# Mutating an antibody against a HicB-like antitoxin

The antibody covers one face of a helix and a neighboring patch of strands and loops on its target, a HicB-like antitoxin domain-containing protein from Candidatus Falkowbacteria. The heavy chain (HC) lies mainly along the helix, and the light chain (LC) rests on the strands. All structures and effects on binding described here are computed, not measured.

Target sequence: MENKTFQINLIAEKEGGYTVTVPQLPGCVSYGKTIEEAKRNIQEAVSLHLANVKEHNKRDFKSIINKTVFSTVIEIKESCA

Starting antibody Fv: VH: EVQLQQSGAELVKPGASVKLSCTASGFSITYYYIHWVKQRPEKGLEWIGRINLYDGIIKYDPKFQDKATITADTSSNTAYLQLSSLTSEDTAVYYCAGSDYGGMEYWGQGTTLTVSS VL: DIQMTQSPASLSASVGETVTITCRASGNIYGQLAWYQQKQGKSPQLLVYNANNLADGVPSRFSGSGSGTQYSLKINSLQPEDFGSYYCQHYLAEPATFGGGTKLEIK

Folding the sequences together gives this model.
Amino acid sequence: MENKTFQINLIAEKEGGYTVTVPQLPGCVSYGKTIEEAKRNIQEAVSLHLANVKEHNKRDFKSIINKTVFSTVIEIKESCA
Amino acid sequence: EVQLQQSGAELVKPGASVKLSCTASGFSITYYYIHWVKQRPEKGLEWIGRINLYDGIIKYDPKFQDKATITADTSSNTAYLQLSSLTSEDTAVYYCAGSDYGGMEYWGQGTTLTVSS
Amino acid sequence: DIQMTQSPASLSASVGETVTITCRASGNIYGQLAWYQQKQGKSPQLLVYNANNLADGVPSRFSGSGSGTQYSLKINSLQPEDFGSYYCQHYLAEPATFGGGTKLEIK
Repeated sequence: MENKTFQINLIAEKEGGYTVTVPQLPGCVSYGKTIEEAKRNIQEAVSLHLANVKEHNKRDFKSIINKTVFSTVIEIKESCA
Repeated sequence: EVQLQQSGAELVKPGASVKLSCTASGFSITYYYIHWVKQRPEKGLEWIGRINLYDGIIKYDPKFQDKATITADTSSNTAYLQLSSLTSEDTAVYYCAGSDYGGMEYWGQGTTLTVSS
Repeated sequence: DIQMTQSPASLSASVGETVTITCRASGNIYGQLAWYQQKQGKSPQLLVYNANNLADGVPSRFSGSGSGTQYSLKINSLQPEDFGSYYCQHYLAEPATFGGGTKLEIK
């Protein structure tokens, strides 16, 4: 079985730790005290969700795993209102 | 059709231990987080912890970490909550519940635990 | 740990009225929030998940909204079966704590 990769976004919190979001799964969010813990927690959540969806809704499963995601950056210019 | 069936009410002495069960029918517990939730009389809901049988990871609220032990048996499709060193503060209704990465969609009927001297 | 502050603690309303219950989180929970209904002597039941998604079988008079730290449950045109207790819960991180609850009583 081929592994599927998912992009994750890590957000450093002021109080410490990291919130993790998954662009391909907007409702799937996790948190960890370290980057490694956050990655492990989001991997757990994504893996369980994919197993559930694959078992119960194969159409949605295929939609999720077939989505192509690209990452880039944009420049935001400071403006005077 | 989809159901979480919990074990019956328990009356126990202080200092004893008890093991509550939660059996799923109509779905496999390996595809859900199975949570345990405490509700004391006229109190709100307290999250105890949860087990994920897909990867074997268990998480607890720190205040229950020395009180509660969560286990499961995939062959019987059953999750368990063991409570040790019981006191009157442990008298409550205990719920099991199943979730994906949303809220807890499936709830057991609750097990009433009474700890009395 | 993230704390959930739910208000009001109790609420009296008449059939046909519209009510709103709120939850405030002590930190951003990124929409990782559910609402539950619990009737006297019964198990909680999921109403809303991920802040604004209605659970299967829940009447459309229920709706959830909010983001960041502020979330609301709205019940339009109250029915007799809507009276009971309501709880919010976050699940961004463990422990996945509940709000203190709101008891909705018939006026």

Numbering is sequential along each chain, and residues without an HC or LC label belong to the target. The helix presents acidic Glu44, hydrophobic Leu48 and Ala51, and polar His49, Asn52, Glu55 and His56. The strands contribute Ile11, Glu13, Thr19, Val29 and Tyr31, beside a loop containing Gly27 and Cys28. Each mutant is built from the best design so far and compared with it.

1. LC Y30E leaves predicted binding unchanged. In CDR-L1, LC Tyr30 packs against Ile11 and Thr19 and hydrogen-bonds to Glu13. The glutamate keeps only the Thr19 contact and brings a negative charge near Glu13. That looks unfavorable, but a new hydrogen bond from HC Tyr101 to the Pro26 backbone may compensate. The starting design stays.

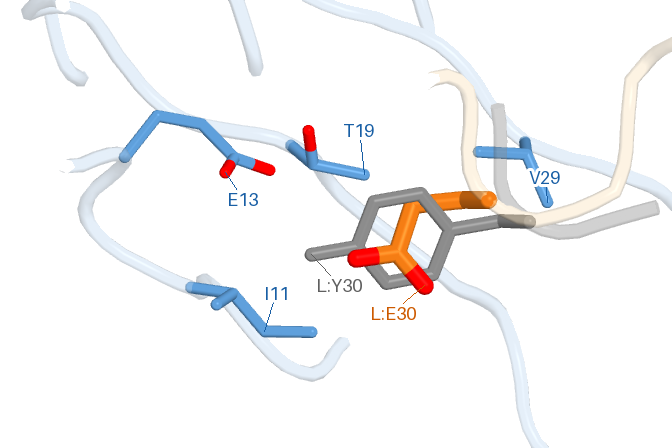
LC Y30E beside target Ile11, Glu13, Thr19 and Val29, with the old side chain gray, the new one orange and target residues blue. These views use one predicted model apiece and draw its polar contacts as dashes; only those that persist from model to model count as bonds in the text.

2. HC Y101K outperforms the starting design in silico. The CDR-H3 tyrosine lies against Gly27, Cys28 and His49, where the loop meets the helix, and the lysine touches just the last two. A slender, flexible side chain may fit this junction more easily than a ring, though no new contact explains the gain. The mutation is carried forward.

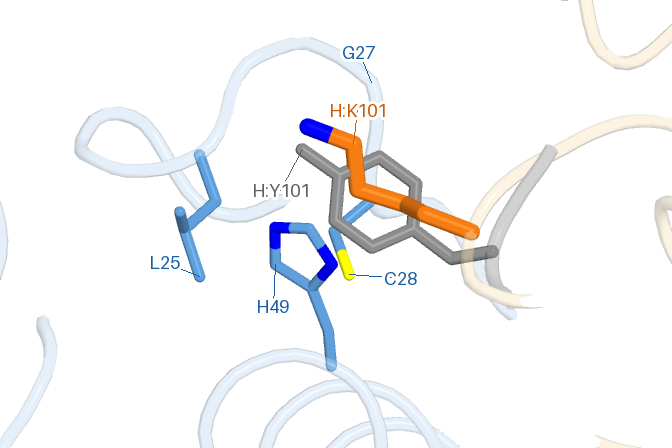
HC Y101K with target Leu25, Gly27, Cys28 and His49.

3. LC Y30R with LC L92N scores below the best design so far. Beforehand, LC Tyr30 hydrogen-bonds to Glu13, and LC Leu92 in CDR-L3 rests on Ser30 and Tyr31. The mutant has no reliable modelled placement, so its contacts cannot be read, and this pair alone cannot show which mutation is responsible. It is set aside.

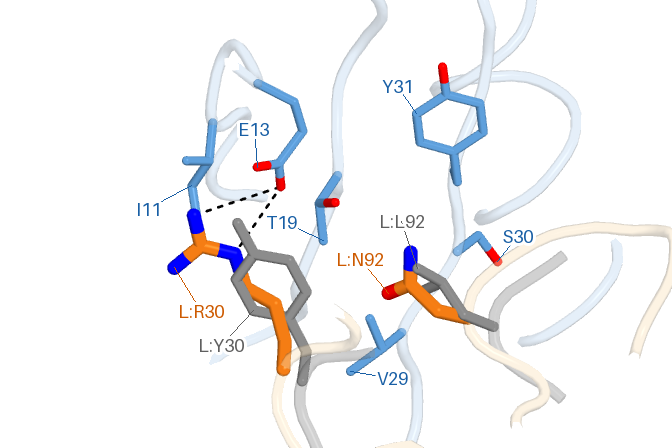
LC Y30R and LC L92N with target Ile11, Glu13, Thr19, Val29, Ser30 and Tyr31.

4. LC Q32I gives a predicted loss and is dropped. Both side chains touch Val29, but only the CDR-L1 glutamine hydrogen-bonds to the Gly27 backbone. Isoleucine has no polar group to offer the loop, which may account for the difference.

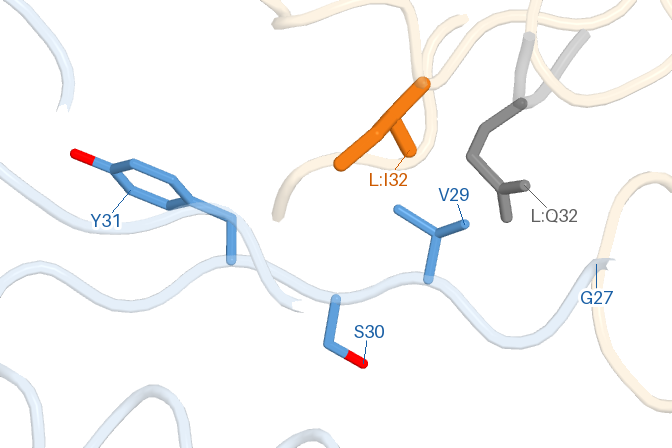
LC Q32I with target Gly27, Val29, Ser30 and Tyr31.

5. LC Y30R with LC A93S improves predicted binding, and both mutations are kept. The arginine replaces the tyrosine's hydrogen bond to Glu13 with a salt bridge, while packing against Ile11 and Thr19. In CDR-L3, serine touches Tyr31 as alanine does. The charge pair is the likelier cause, although this mutant does not isolate it. The result also casts suspicion on LC L92N in mutant 3.

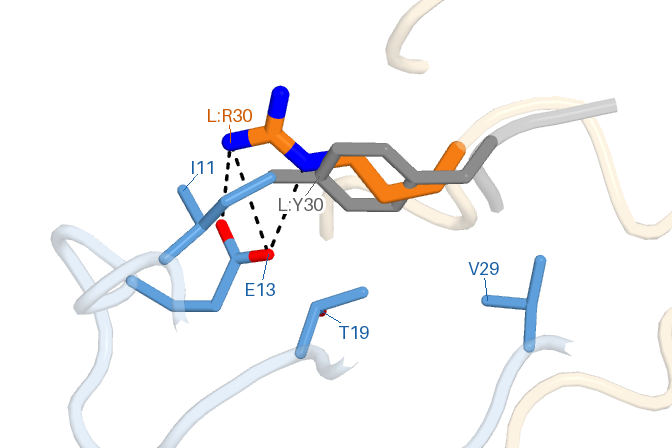
LC Y30R with target Ile11, Glu13, Thr19 and Val29.

6. LC G31N scores level with the best design so far and is not adopted. Neither glycine nor asparagine at this CDR-L1 position makes lasting contact with the target, so the added amide apparently has nothing to engage.

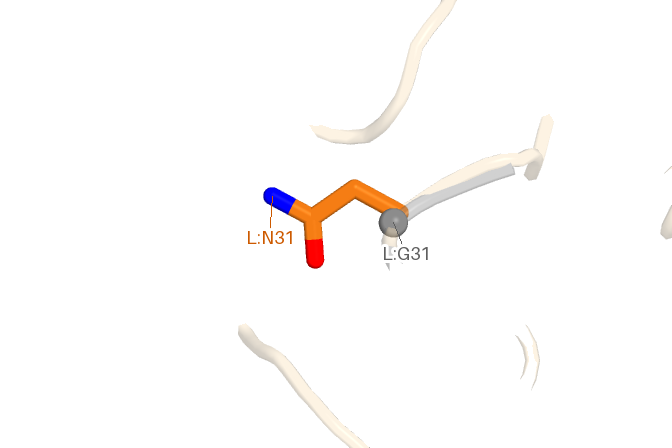
LC G31N, with no target residue near enough to be drawn.

7. HC N52Q with HC D55P brings a large predicted loss and is discarded. In CDR-H2, HC Asn52 hydrogen-bonds to Glu44 and touches Leu48. The longer glutamine still reaches both, but bonds to the Glu44 backbone. Proline removes the negative charge of HC Asp55 near Glu44 and makes no stable contact itself. The neighbors suffer too: HC Arg50 loses its salt bridge to Glu44, and HC Tyr54 leaves Ser47 and Leu48. Either mutation could be distorting the loop.

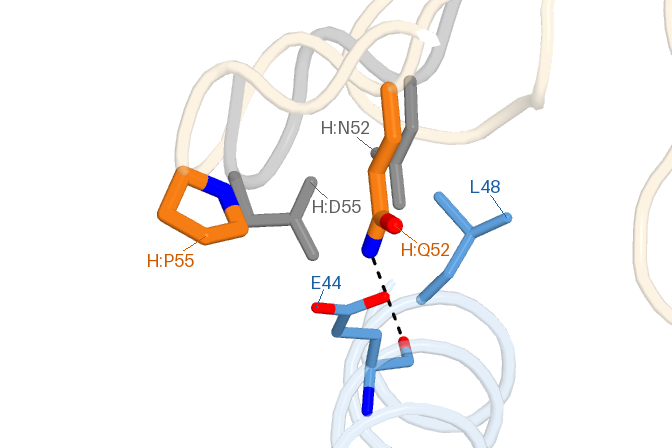
HC N52Q and HC D55P with target Glu44 and Leu48.

8. HC R50K with LC L92V is expected to be a much weaker binder, and neither mutation is kept. The CDR-H2 arginine forms the salt bridge with Glu44, and the leucine packs against Tyr31. Lysine preserves charge and valine preserves hydrophobicity, yet no dependable complex is modelled. Both replacements are shorter, so reach may matter at one site or both.

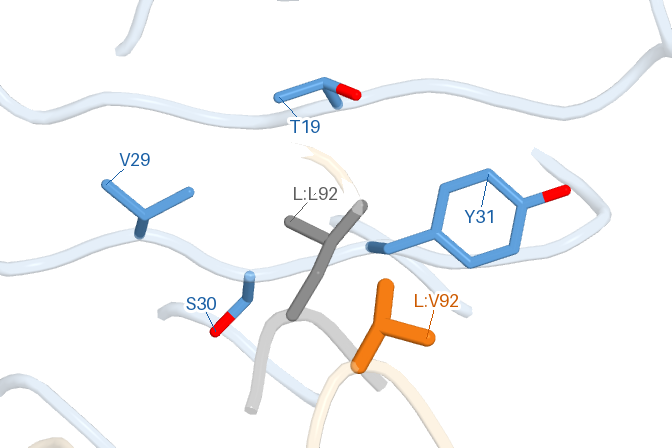
LC L92V with target Thr19, Val29, Ser30 and Tyr31.

9. HC Y33E underperforms by a wide margin in silico and is rejected. The CDR-H1 tyrosine covers Leu48, and the mutant's placement is too uncertain to assign contacts. Exchanging a ring for a carboxylate probably costs hydrophobic packing and may put charge against a nonpolar part of the helix.

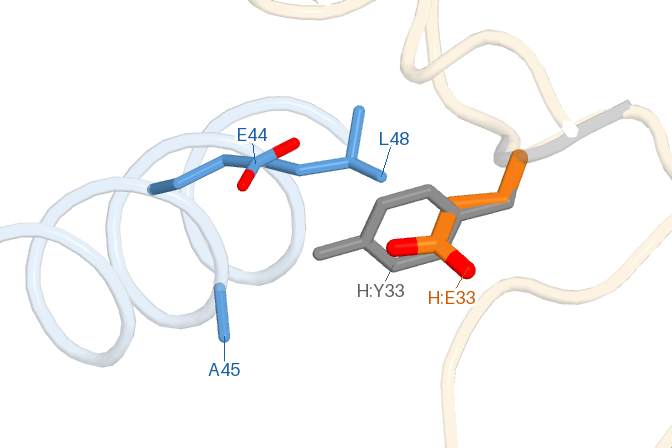
HC Y33E laid onto the earlier design's pose, with target Glu44, Ala45 and Leu48.

10. HC Y32N with HC I57V reduces predicted binding, so the pair is dropped. In CDR-H1, asparagine keeps the tyrosine's hydrogen bond to target Asn52 but no longer reaches His56. In CDR-H2, valine touches Glu44 as isoleucine does. The lost ring contact is a plausible cause, though the smaller valine may contribute.

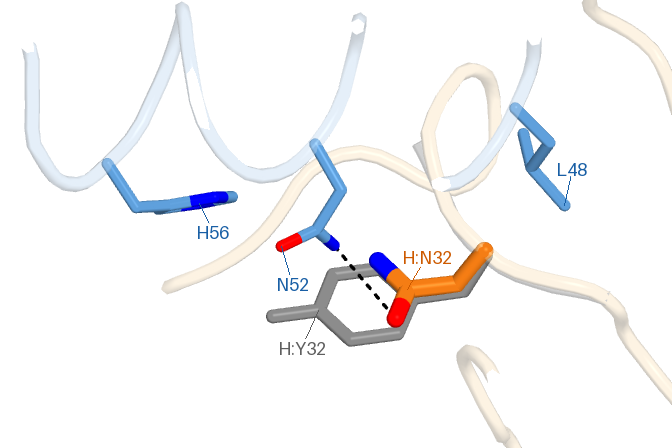
HC Y32N with target Leu48, Asn52 and His56.

11. HC D55L scores above the best design so far and takes its place. The aspartate holds a negative charge close to Glu44, whereas leucine packs against that residue, and HC Asn52 now does so too. Relieving repulsion while adding contact probably explains the gain. Mutant 7 also removes this charge, but its proline supplies no packing and comes with a second mutation.

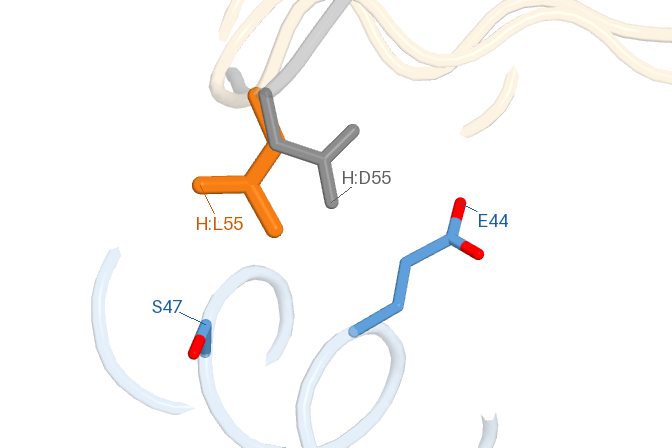
HC D55L with target Glu44 and Ser47.

12. HC Y31F with HC R50N is expected to bind more weakly and is not retained. In CDR-H1, phenylalanine preserves the tyrosine's packing on Ala51, Asn52 and Glu55, along with the backbone hydrogen bond to Asn52. The asparagine, however, gives up the arginine's salt bridge to Glu44, and HC Asn52 also loses hold of that residue. HC Lys59 forms a substitute salt bridge and HC Leu55 reaches Ser47, apparently without making up the deficit. The contacts implicate HC R50N, but neither mutation is tested alone.

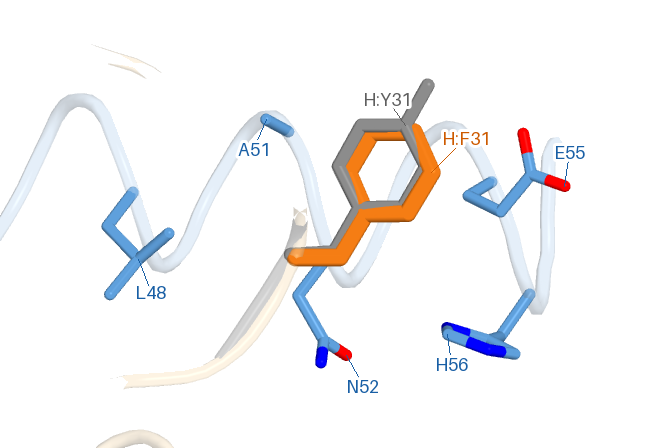
HC Y31F with target Leu48, Ala51, Asn52, Glu55 and His56.

13. HC K101W with LC L92P underperforms in silico and is set aside. Tryptophan adds Leu25 to the lysine's contacts with Gly27, Cys28 and His49, while proline touches Val29 instead of the leucine's partner, Tyr31. HC Tyr31 gains His56, but HC Asp100 stops packing on His49 and LC Ser93 leaves target Tyr31. Either the bulky ring or the rigid proline may be displacing its neighbors.

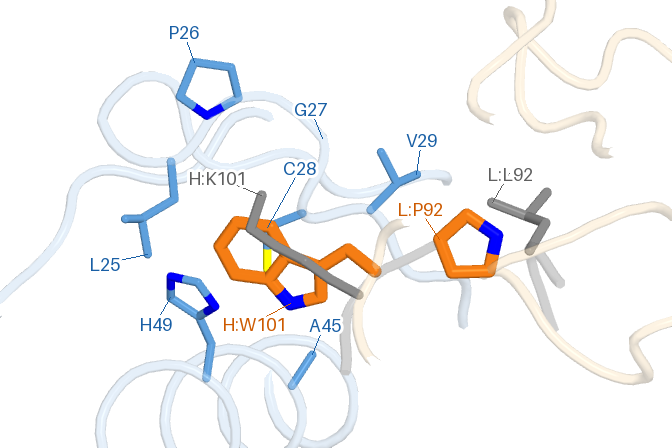
HC K101W and LC L92P with target Leu25, Pro26, Gly27, Cys28, Val29, Ala45 and His49.

14. LC R30F reduces predicted binding, so the arginine stays. Phenylalanine packs against Ile11, Glu13 and Thr19 but cannot form the salt bridge. Elsewhere, LC Leu92 gains Val29 and Ser30, and HC Lys101 loses Gly27. Pairing with Glu13 seems to offer a bonus that packing cannot match, although the neutral result of LC Y30E shows that charge is not the whole story.

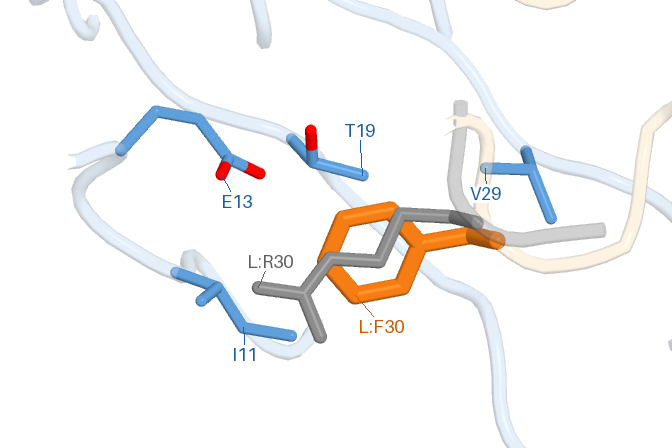
LC R30F with target Ile11, Glu13, Thr19 and Val29.

15. LC S93A makes no appreciable difference to predicted binding, and the serine remains. Both small side chains touch Tyr31. Because this reversal undoes half of mutant 5 at no evident cost, it points to LC Y30R as the source of that gain.

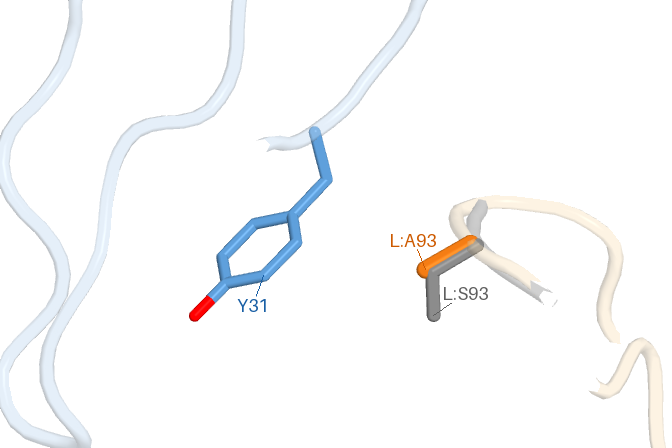
LC S93A with target Tyr31.

16. LC G27H with LC Q32Y scores about the same as the best design so far and is not adopted. In CDR-L1, histidine packs on Glu15, which the glycine only grazes. The glutamine here touches just Val29, and tyrosine adds Thr21 and Gly27. HC Lys101 gains Pro26, while LC Leu92 trades Tyr31 for Thr19. The wider footprint brings no predicted gain, for reasons the contacts do not reveal.

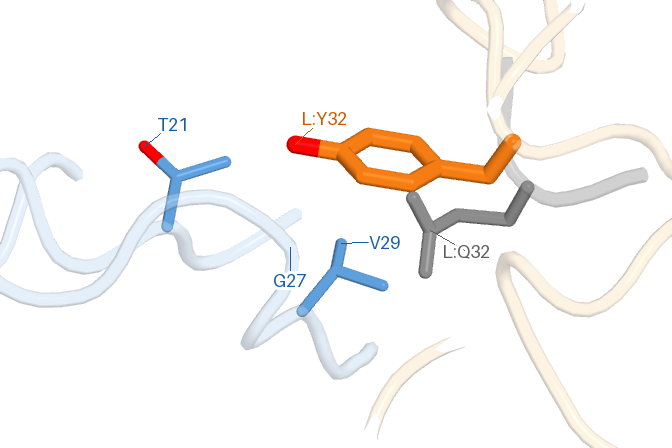
LC Q32Y with target Thr21, Gly27 and Val29.

The best design overall is mutant 11, carrying HC D55L, HC Y101K, LC Y30R and LC A93S. It is predicted to bind far better than the starting antibody, with moderate confidence in the modelled interface.

Final antibody Fv: VH: EVQLQQSGAELVKPGASVKLSCTASGFSITYYYIHWVKQRPEKGLEWIGRINLYLGIIKYDPKFQDKATITADTSSNTAYLQLSSLTSEDTAVYYCAGSDKGGMEYWGQGTTLTVSS VL: DIQMTQSPASLSASVGETVTITCRASGNIRGQLAWYQQKQGKSPQLLVYNANNLADGVPSRFSGSGSGTQYSLKINSLQPEDFGSYYCQHYLSEPATFGGGTKLEIK

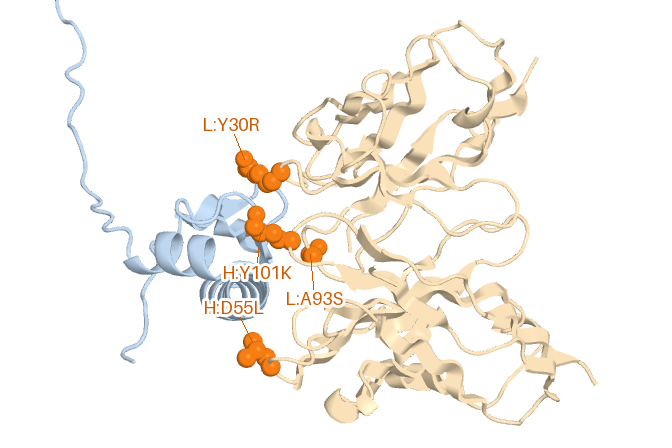
The final complex, with the target pale blue, the antibody pale orange and the side chains that differ from the start as orange spheres.

The predictions favor a binder that complements two glutamates on this target. Glu13 suits arginine at LC 30. Glu44 suits arginine at HC 50, a hydrogen-bonding asparagine at HC 52, and leucine in place of an acid at HC 55. Along the helix, the favored design keeps aromatic rings at HC 31, 32, 33 and 54, covering Leu48 through His56, with HC Asp100 bonding to His49. Lysine is preferred to tyrosine at HC 101, while LC Gln32 and LC Leu92 cover Val29 and Tyr31. Alanine and serine serve equally at LC 93.

The clearest things to avoid are an acid at HC 33, isoleucine at LC 32 and phenylalanine in place of LC Arg30. Shortening HC Arg50, replacing LC Leu92 and putting proline into CDR-H2 also accompany predicted losses, though only in paired mutations. Extra contacts alone do not ensure a predicted gain.